Designing a minibinder for an archaeal AbrB/MazE/SpoVT family protein

The target is an AbrB/MazE/SpoVT family DNA-binding domain-containing protein from Candidatus Lokiarchaeota archaeon, possibly just one domain of it. The site combines a largely hydrophobic strand with a lysine-rich helix.

Target sequence: MKDIVFLSVDSSGVLGFSIKQNVLDTLQLKWKELIEIEIFKEYKGQASFVLLRKIRKFGSSFGVSIPKKLVKELNFKKDESLQVDLRKPS

Starting binder, 87 residues: QLSPDDVPEMAIYQRDGKLYLLIEVREPETPPKEVVTVRYGDIEARLYPPDSEAAKDGDSDGWYAEVEVDSKEEARAIMALFARRLQ

Co-folded model of the target and the binder:
């Protein structure tokens, strides 16, 4: 399910993004379950990055965090918009 | 060993022509006292404690491993095996 998300920092200082409840309902996913995320960001000849993340409380909604290693290596920034593909894990 | 409820989170990325699988286990039910060896599919991973030099290098607040894999297909298969265990 393709979407555009905006990176924000939660109360714990962790960079991530919210996932709309309609998206979670469509994928039949809920809090504490895993979601597969493909992030489309050009970096050093790579066009996308795949993550398997636990759905967590994120701000006033549900979302995922980006691994801090990737934030540093791939230069993700607060308020950056990302094209993503959100999938139920196979 | 980690509990079945200790959900690993994973990420696949490429660096310097090599593929890596990042593995994090945050807030395990019963935290191990030291480095833990776990199996994810055909890969054995050494998960280092959050206060270790390895976890600090990975900038992780959980138990951390970084494992070189041979292909995206291998990494995706490992992720899929874990996802099925939770469902």
């Amino acid at each position: 399910m393709k979407d555009i998300v905006f990176l924000s920092v939660d109360s714990s200082g962790v960079l991530g993004f919210s996932i709309k409840q309609n998206v979670l309902d469509t994928l039949q996913l809920k809090w504490k379950e895993l979601i597969e995320i493909e992030i489309f960001k050009e970096y050093k000849g790579q066009a996308s990055f795949v993550l398997l993340r636990k759905i967590r409380k994120f701000g006033s909604s549900f979302g995922v965090s980006i691994p801090k290693k990737l934030v540093k290596e791939l230069n993700f920034k607060k308020d950056e918009s990302l094209q993503v593909d959100l999938r139920k894990p196979s | 060993q980690l509990s079945p409820d200790d959900v690993p989170e994973m990420a696949i990325y490429q660096r310097d022509g090599k593929l890596y699988l990042l593995i994090e286990v945050r807030e395990p039910e019963t935290p191990p006292k030291e480095v833990v060896t776990v199996r994810y599919g055909d890969i054995e991973a050494r998960l280092y404690p959050p206060d270790s030099e390895a976890a600090k290098d990975g900038d992780s607040d959980g138990w951390y491993a970084e494992v070189e894999v041979d292909s995206k297909e291998e990494a995706r298969a490992i992720m899929a095996l874990f996802a099925r265990r939770l469902q």

The binder's first strand pairs with the target's, with backbone hydrogen bonds from binder M10 and I12 to target L52 and V50. All structures and binding effects here are computed, with no experimental measurements behind them. Residues belong to the binder unless marked as the target's.

Q: What does Q14D+R26E+Y64W do to the starting design?

A: Predicted binding is much weaker. At the start, Q14 touches target Q46 and R26 hydrogen-bonds to target S65. The variant cannot be placed reliably, so contacts do not explain the loss.

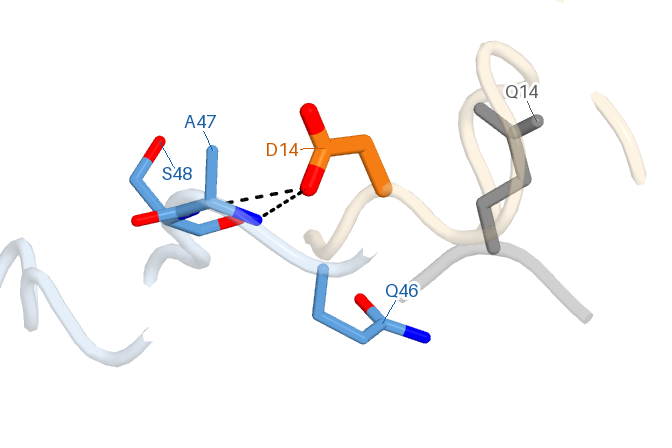
Q14D near target Q46, A47 and S48, with the old side chain gray, the new one orange and target residues blue. Each close-up shows one of several predicted models, with close polar atoms joined by dashes; the text goes by what most predictions agree on, which may be fewer bonds.

Q: How does V7G+D59E+R76Y fare?

A: It is computed to be highly unfavorable. The edits alter V7's packing on target L34, D59's salt bridge to target K72 and R76's to target E36. No dependable complex emerges to show which matters.

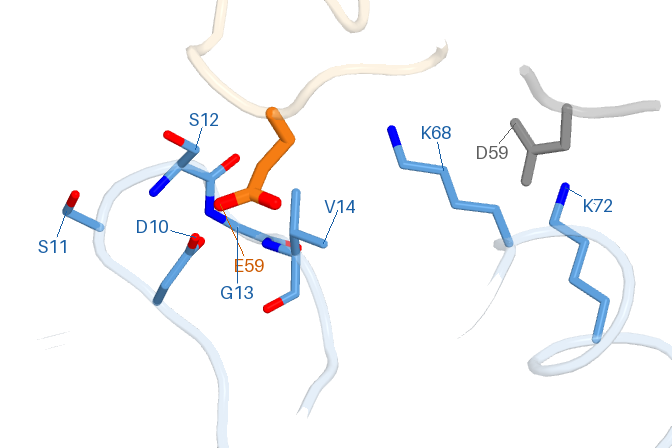
D59E, laid onto the earlier pose, near target K68 and K72.

Q: What about V7G+K72R+M79V?

A: Predicted binding is greatly reduced, and the binder's placement is uncertain. Shrinking V7 and M79 may strip hydrophobic contact from target L34, L51 and L52.

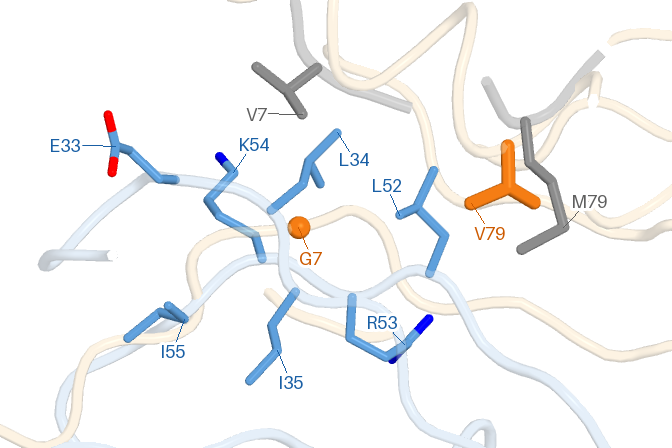
M79V and V7G, laid onto the earlier pose, near target L34 and L52.

Q: What follows from R26F+K72R?

A: Predicted binding is stronger, and this design becomes the current lead. Loop residue R26 sits near target R53 and R56, so a neutral phenylalanine plausibly relieves repulsion, despite giving up the hydrogen bond to target S65. F26 only grazes target R53, and R72 target S48. Neither edit can be credited alone.

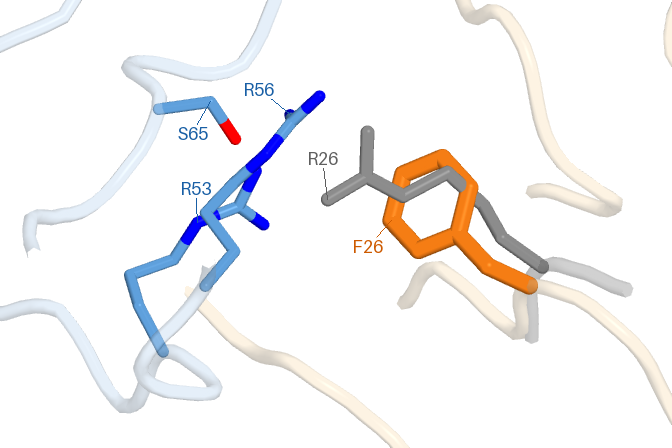
R26F near target R53, R56 and S65.

Q: What does D5Y+Y13W+G58A do to the current lead?

A: It is predicted to impair binding. On the first strand, W13 keeps tyrosine's contacts with target F49 and L70 and adds target K69 and E73. However, D59 loses its backbone hydrogen bond, packing and salt bridge with target K69, which may outweigh that gain.

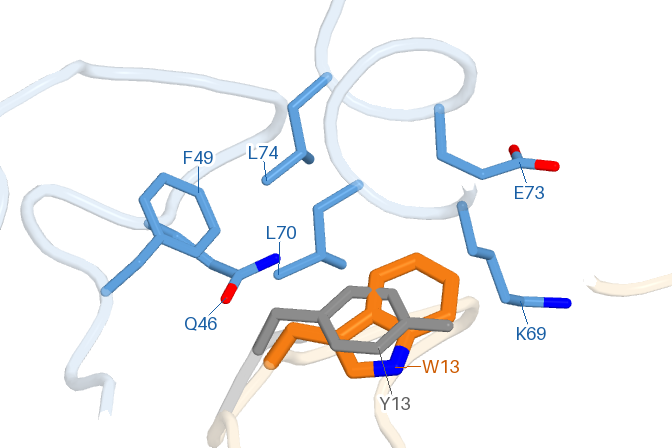
Y13W near target F49, K69, L70 and E73.

Q: How does Q14I+L22Q+R76K compare?

A: It is expected to be a much weaker binder, with no trustworthy bound structure. L22, on the second strand, rests against target P67 and K69, where polar glutamine may fit poorly. The other edits also change contacting residues, so the cause stays open.

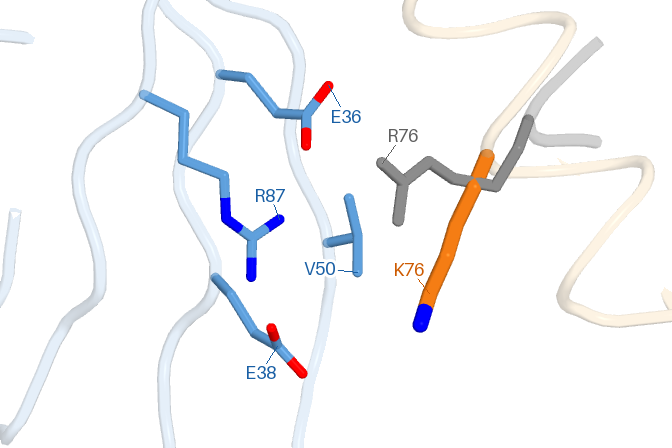
R76K, laid onto the earlier pose, near target E36, V50 and R87.

Q: What happens with E9Y+F26W+R76V?

A: Predicted binding is far weaker, and the binder docks differently. E9's salt bridge to target R53 gives way to tyrosine contacts with target Y43, L51 and L70, while V76 cannot form a salt bridge with target E36. The lost polar pairings may help set the original orientation.

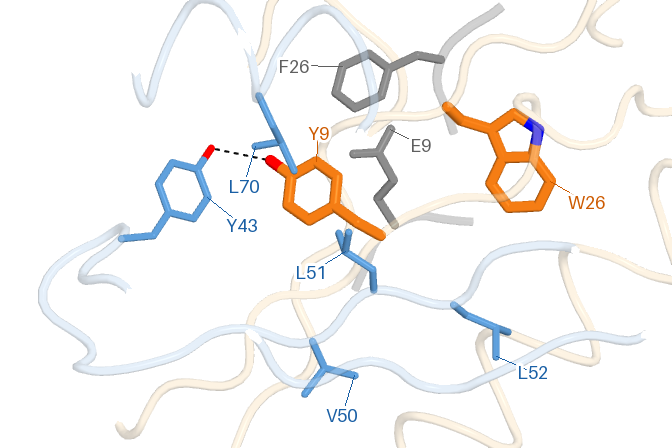
E9Y and F26W, with the old binder laid onto the new pose and target Y43, L51 and L70 drawn.

Q: And P8I+Y13F+Q87D?

A: This set is computed to be strongly unfavorable. Lacking tyrosine's hydroxyl, F13 contacts target L70 and E73 but leaves target F49. V7 also loses target L34, and L22 and D59 lose interactions with target K69, suggesting a cost spread across the interface despite some new contacts.

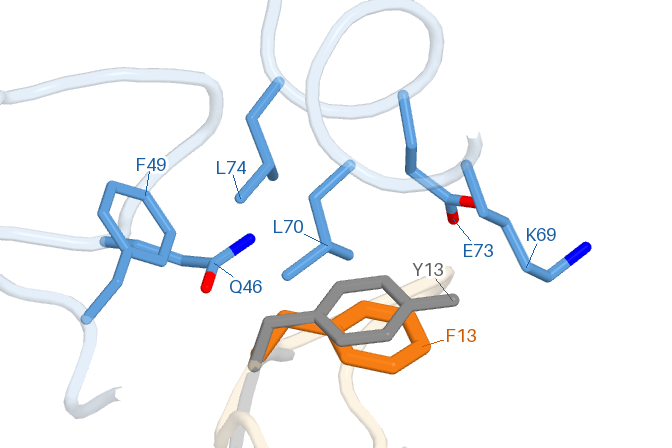
Y13F near target F49, L70 and E73.

Q: What is the effect of G58A+D59E+R76Y?

A: Predicted binding is improved, making this the current lead. A58 adds a methyl group against target K69, E59 keeps the salt bridge to target K72, and E66 gains one to target K69. Y76 hydrogen-bonds to target E36 without placing a positive charge near target R87. D59E and R76Y also appear in the earlier V7G+D59E+R76Y design, which casts suspicion on V7G, although the backgrounds differ.

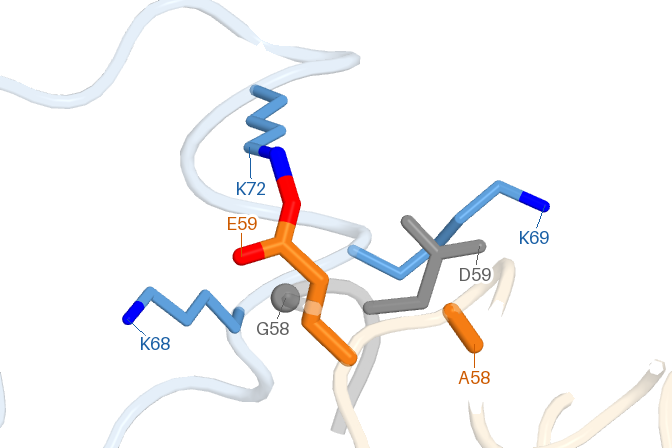
D59E and G58A near target K68, K69 and K72.

Q: Where does P8R+E9N+E66R leave the design?

A: Predicted binding is sharply reduced, with no reliable placement. E9 and E66 pair with target R53 and K69, respectively. Removing both acids while adding arginines probably suits this positive surface poorly.

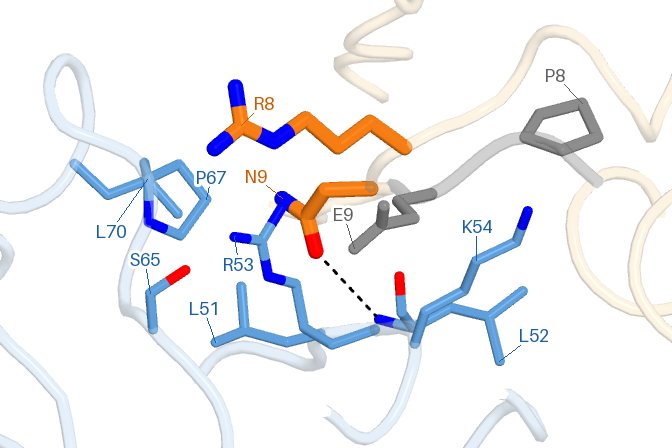
E9N and P8R near target L52, R53 and K54.

Q: What does Y13Q+E66D change?

A: It is predicted to impair binding severely. D66 retains the salt bridge to target K69. Q13 gains a hydrogen bond to target E73 but loses the ring's contacts with target F49 and L74, suggesting that polar contact cannot replace aromatic packing here.

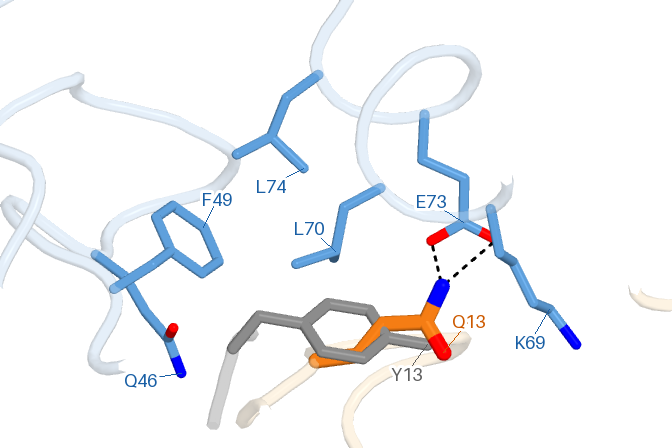
Y13Q near target F49, L70, E73 and L74.

Q: How does A11S+A58V+E59Q turn out?

A: It is expected to be a far weaker binder. The close fits of A11 on target L70 and A58 on target K69 become glancing contacts, and neutral Q59 loses the salt bridge to target K72. Any of these could loosen the hold on the target helix.

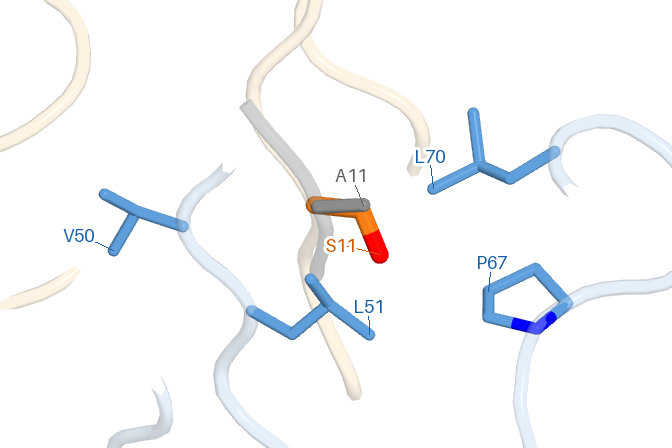
A11S near target V50, L51, P67 and L70.

Q: What comes of D6G+P8V+Q14R?

A: It is computed to be favorable and becomes the current lead. Like glutamine, R14 lies against target Q46 and hydrogen-bonds to it through the backbone. G6 and V8 only brush target L34, and Y13 loses contact with target F49. The contacts do not explain the gain.

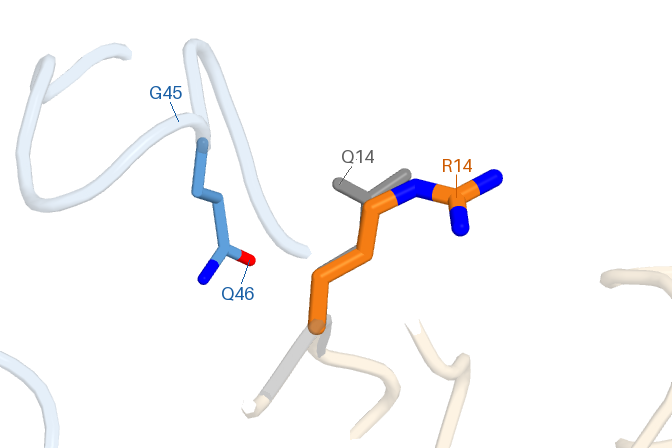
Q14R near target G45 and Q46.

Q: How about G6A+A11P?

A: Predicted binding is much weaker, and no convincing complex forms in the model. A11 touches target L70 and lies between the strand-pairing residues M10 and I12. Proline restricts the backbone and lacks an amide hydrogen, so it may distort this strand.

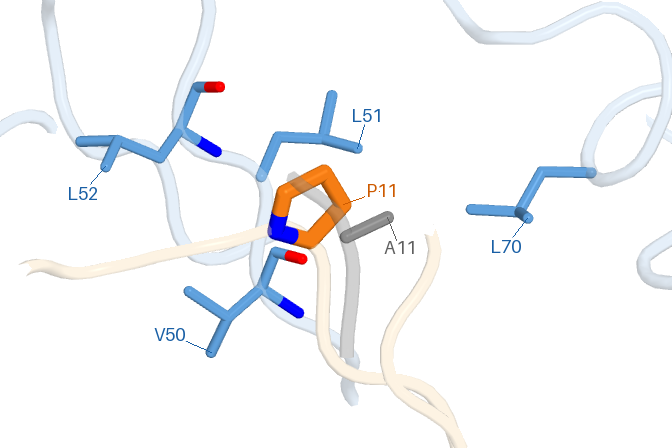
A11P, laid onto the earlier pose, near target V50, L52 and L70.

Q: What results from Y13W+K33E?

A: Predicted binding is essentially unchanged, and the current lead stays. W13 keeps target L70 and L74 and trades target E73 for target F49, while R15 gains a salt bridge to target E73. Loop position 33 makes no lasting contact either way.

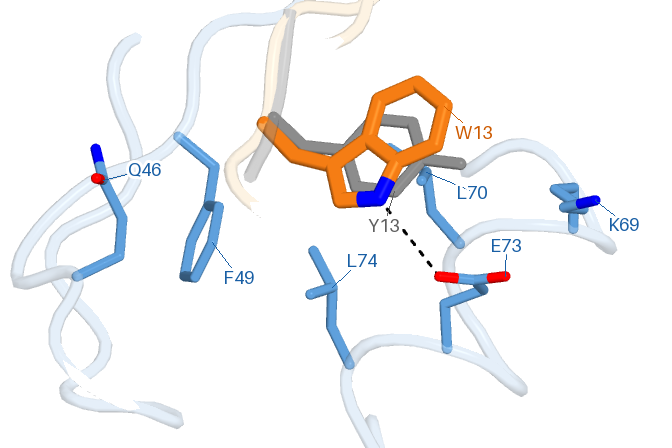
Y13W near target F49, L70 and L74.

Q: How does D5Y+L22M+Y40F perform?

A: It is computed to be very unfavorable. Only position 22 steadily touches the target, and methionine keeps target P67 and L70 but loses target K69. E9, A11 and R72 also lose packing. Branched leucine may fit better, though the other edits could act through the fold.

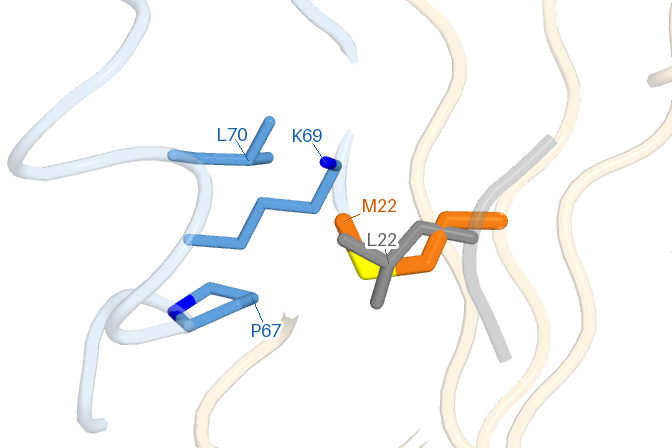
L22M near target P67, K69 and L70.

Q: What does Y13W+Y20I+T30V do?

A: Predicted binding is about the same, so the edits are not kept. W13 covers target F49, L70 and L74 and hydrogen-bonds to target E73, while positions 20 and 30 stay out of steady contact. The larger ring seems tolerated, without clear benefit.

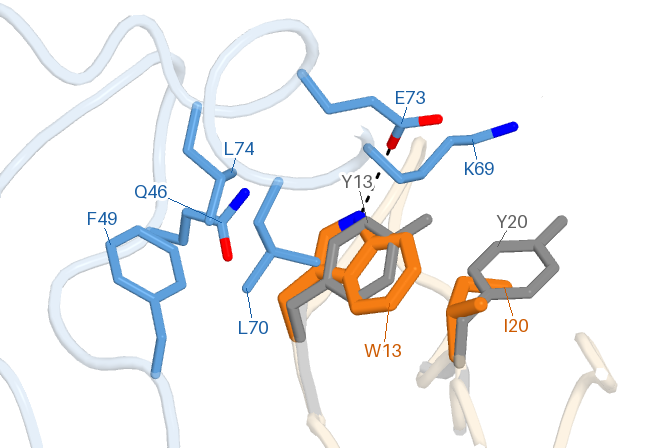
Y13W and Y20I, with target F49, L70, E73 and L74 drawn.

The best design carries R26F+K72R, G58A+D59E+R76Y and D6G+P8V+Q14R. Its predicted binding is much stronger than the starting design's, and its interface is modelled with confidence.

Final binder: QLSPDGVVEMAIYRRDGKLYLLIEVFEPETPPKEVVTVRYGDIEARLYPPDSEAAKDAESDGWYAEVEVDSREEAYAIMALFARRLQ

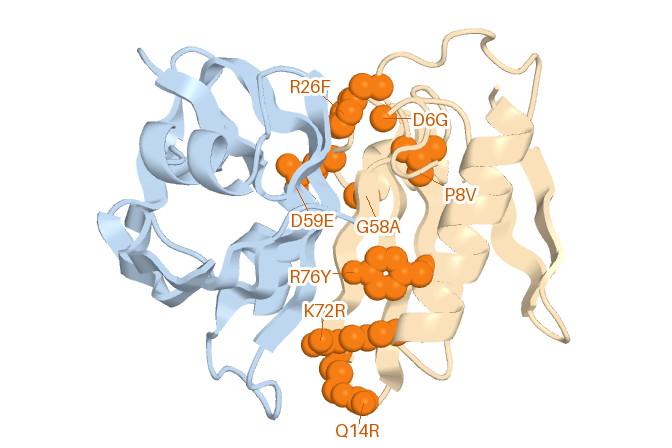
The final complex, with the target pale blue, the binder pale orange and side chains that differ from the start as orange spheres.

The predictions favor an intact first strand, with M10 and I12 paired to target L52 and V50. Against target L70 they favor a small alanine at 11, tyrosine at 13 (or tryptophan, in the final background) and leucine at 22. M79 adds hydrophobic cover for target L52.

Around this core, they favor acids facing the target's basic residues: E9 and E24 at target R53, E59 at target K72 and E66 at target K69. The best design also places neutral F26 near target R53, A58 against target K69, R72 at target E38 and Y76 at target E36.

The predictions argue against proline in the pairing strand, polar replacements at 11, 13 or 22, glycine at 7 and removal of the interface acids. Because every design combines edits, these preferences for single positions remain inferences.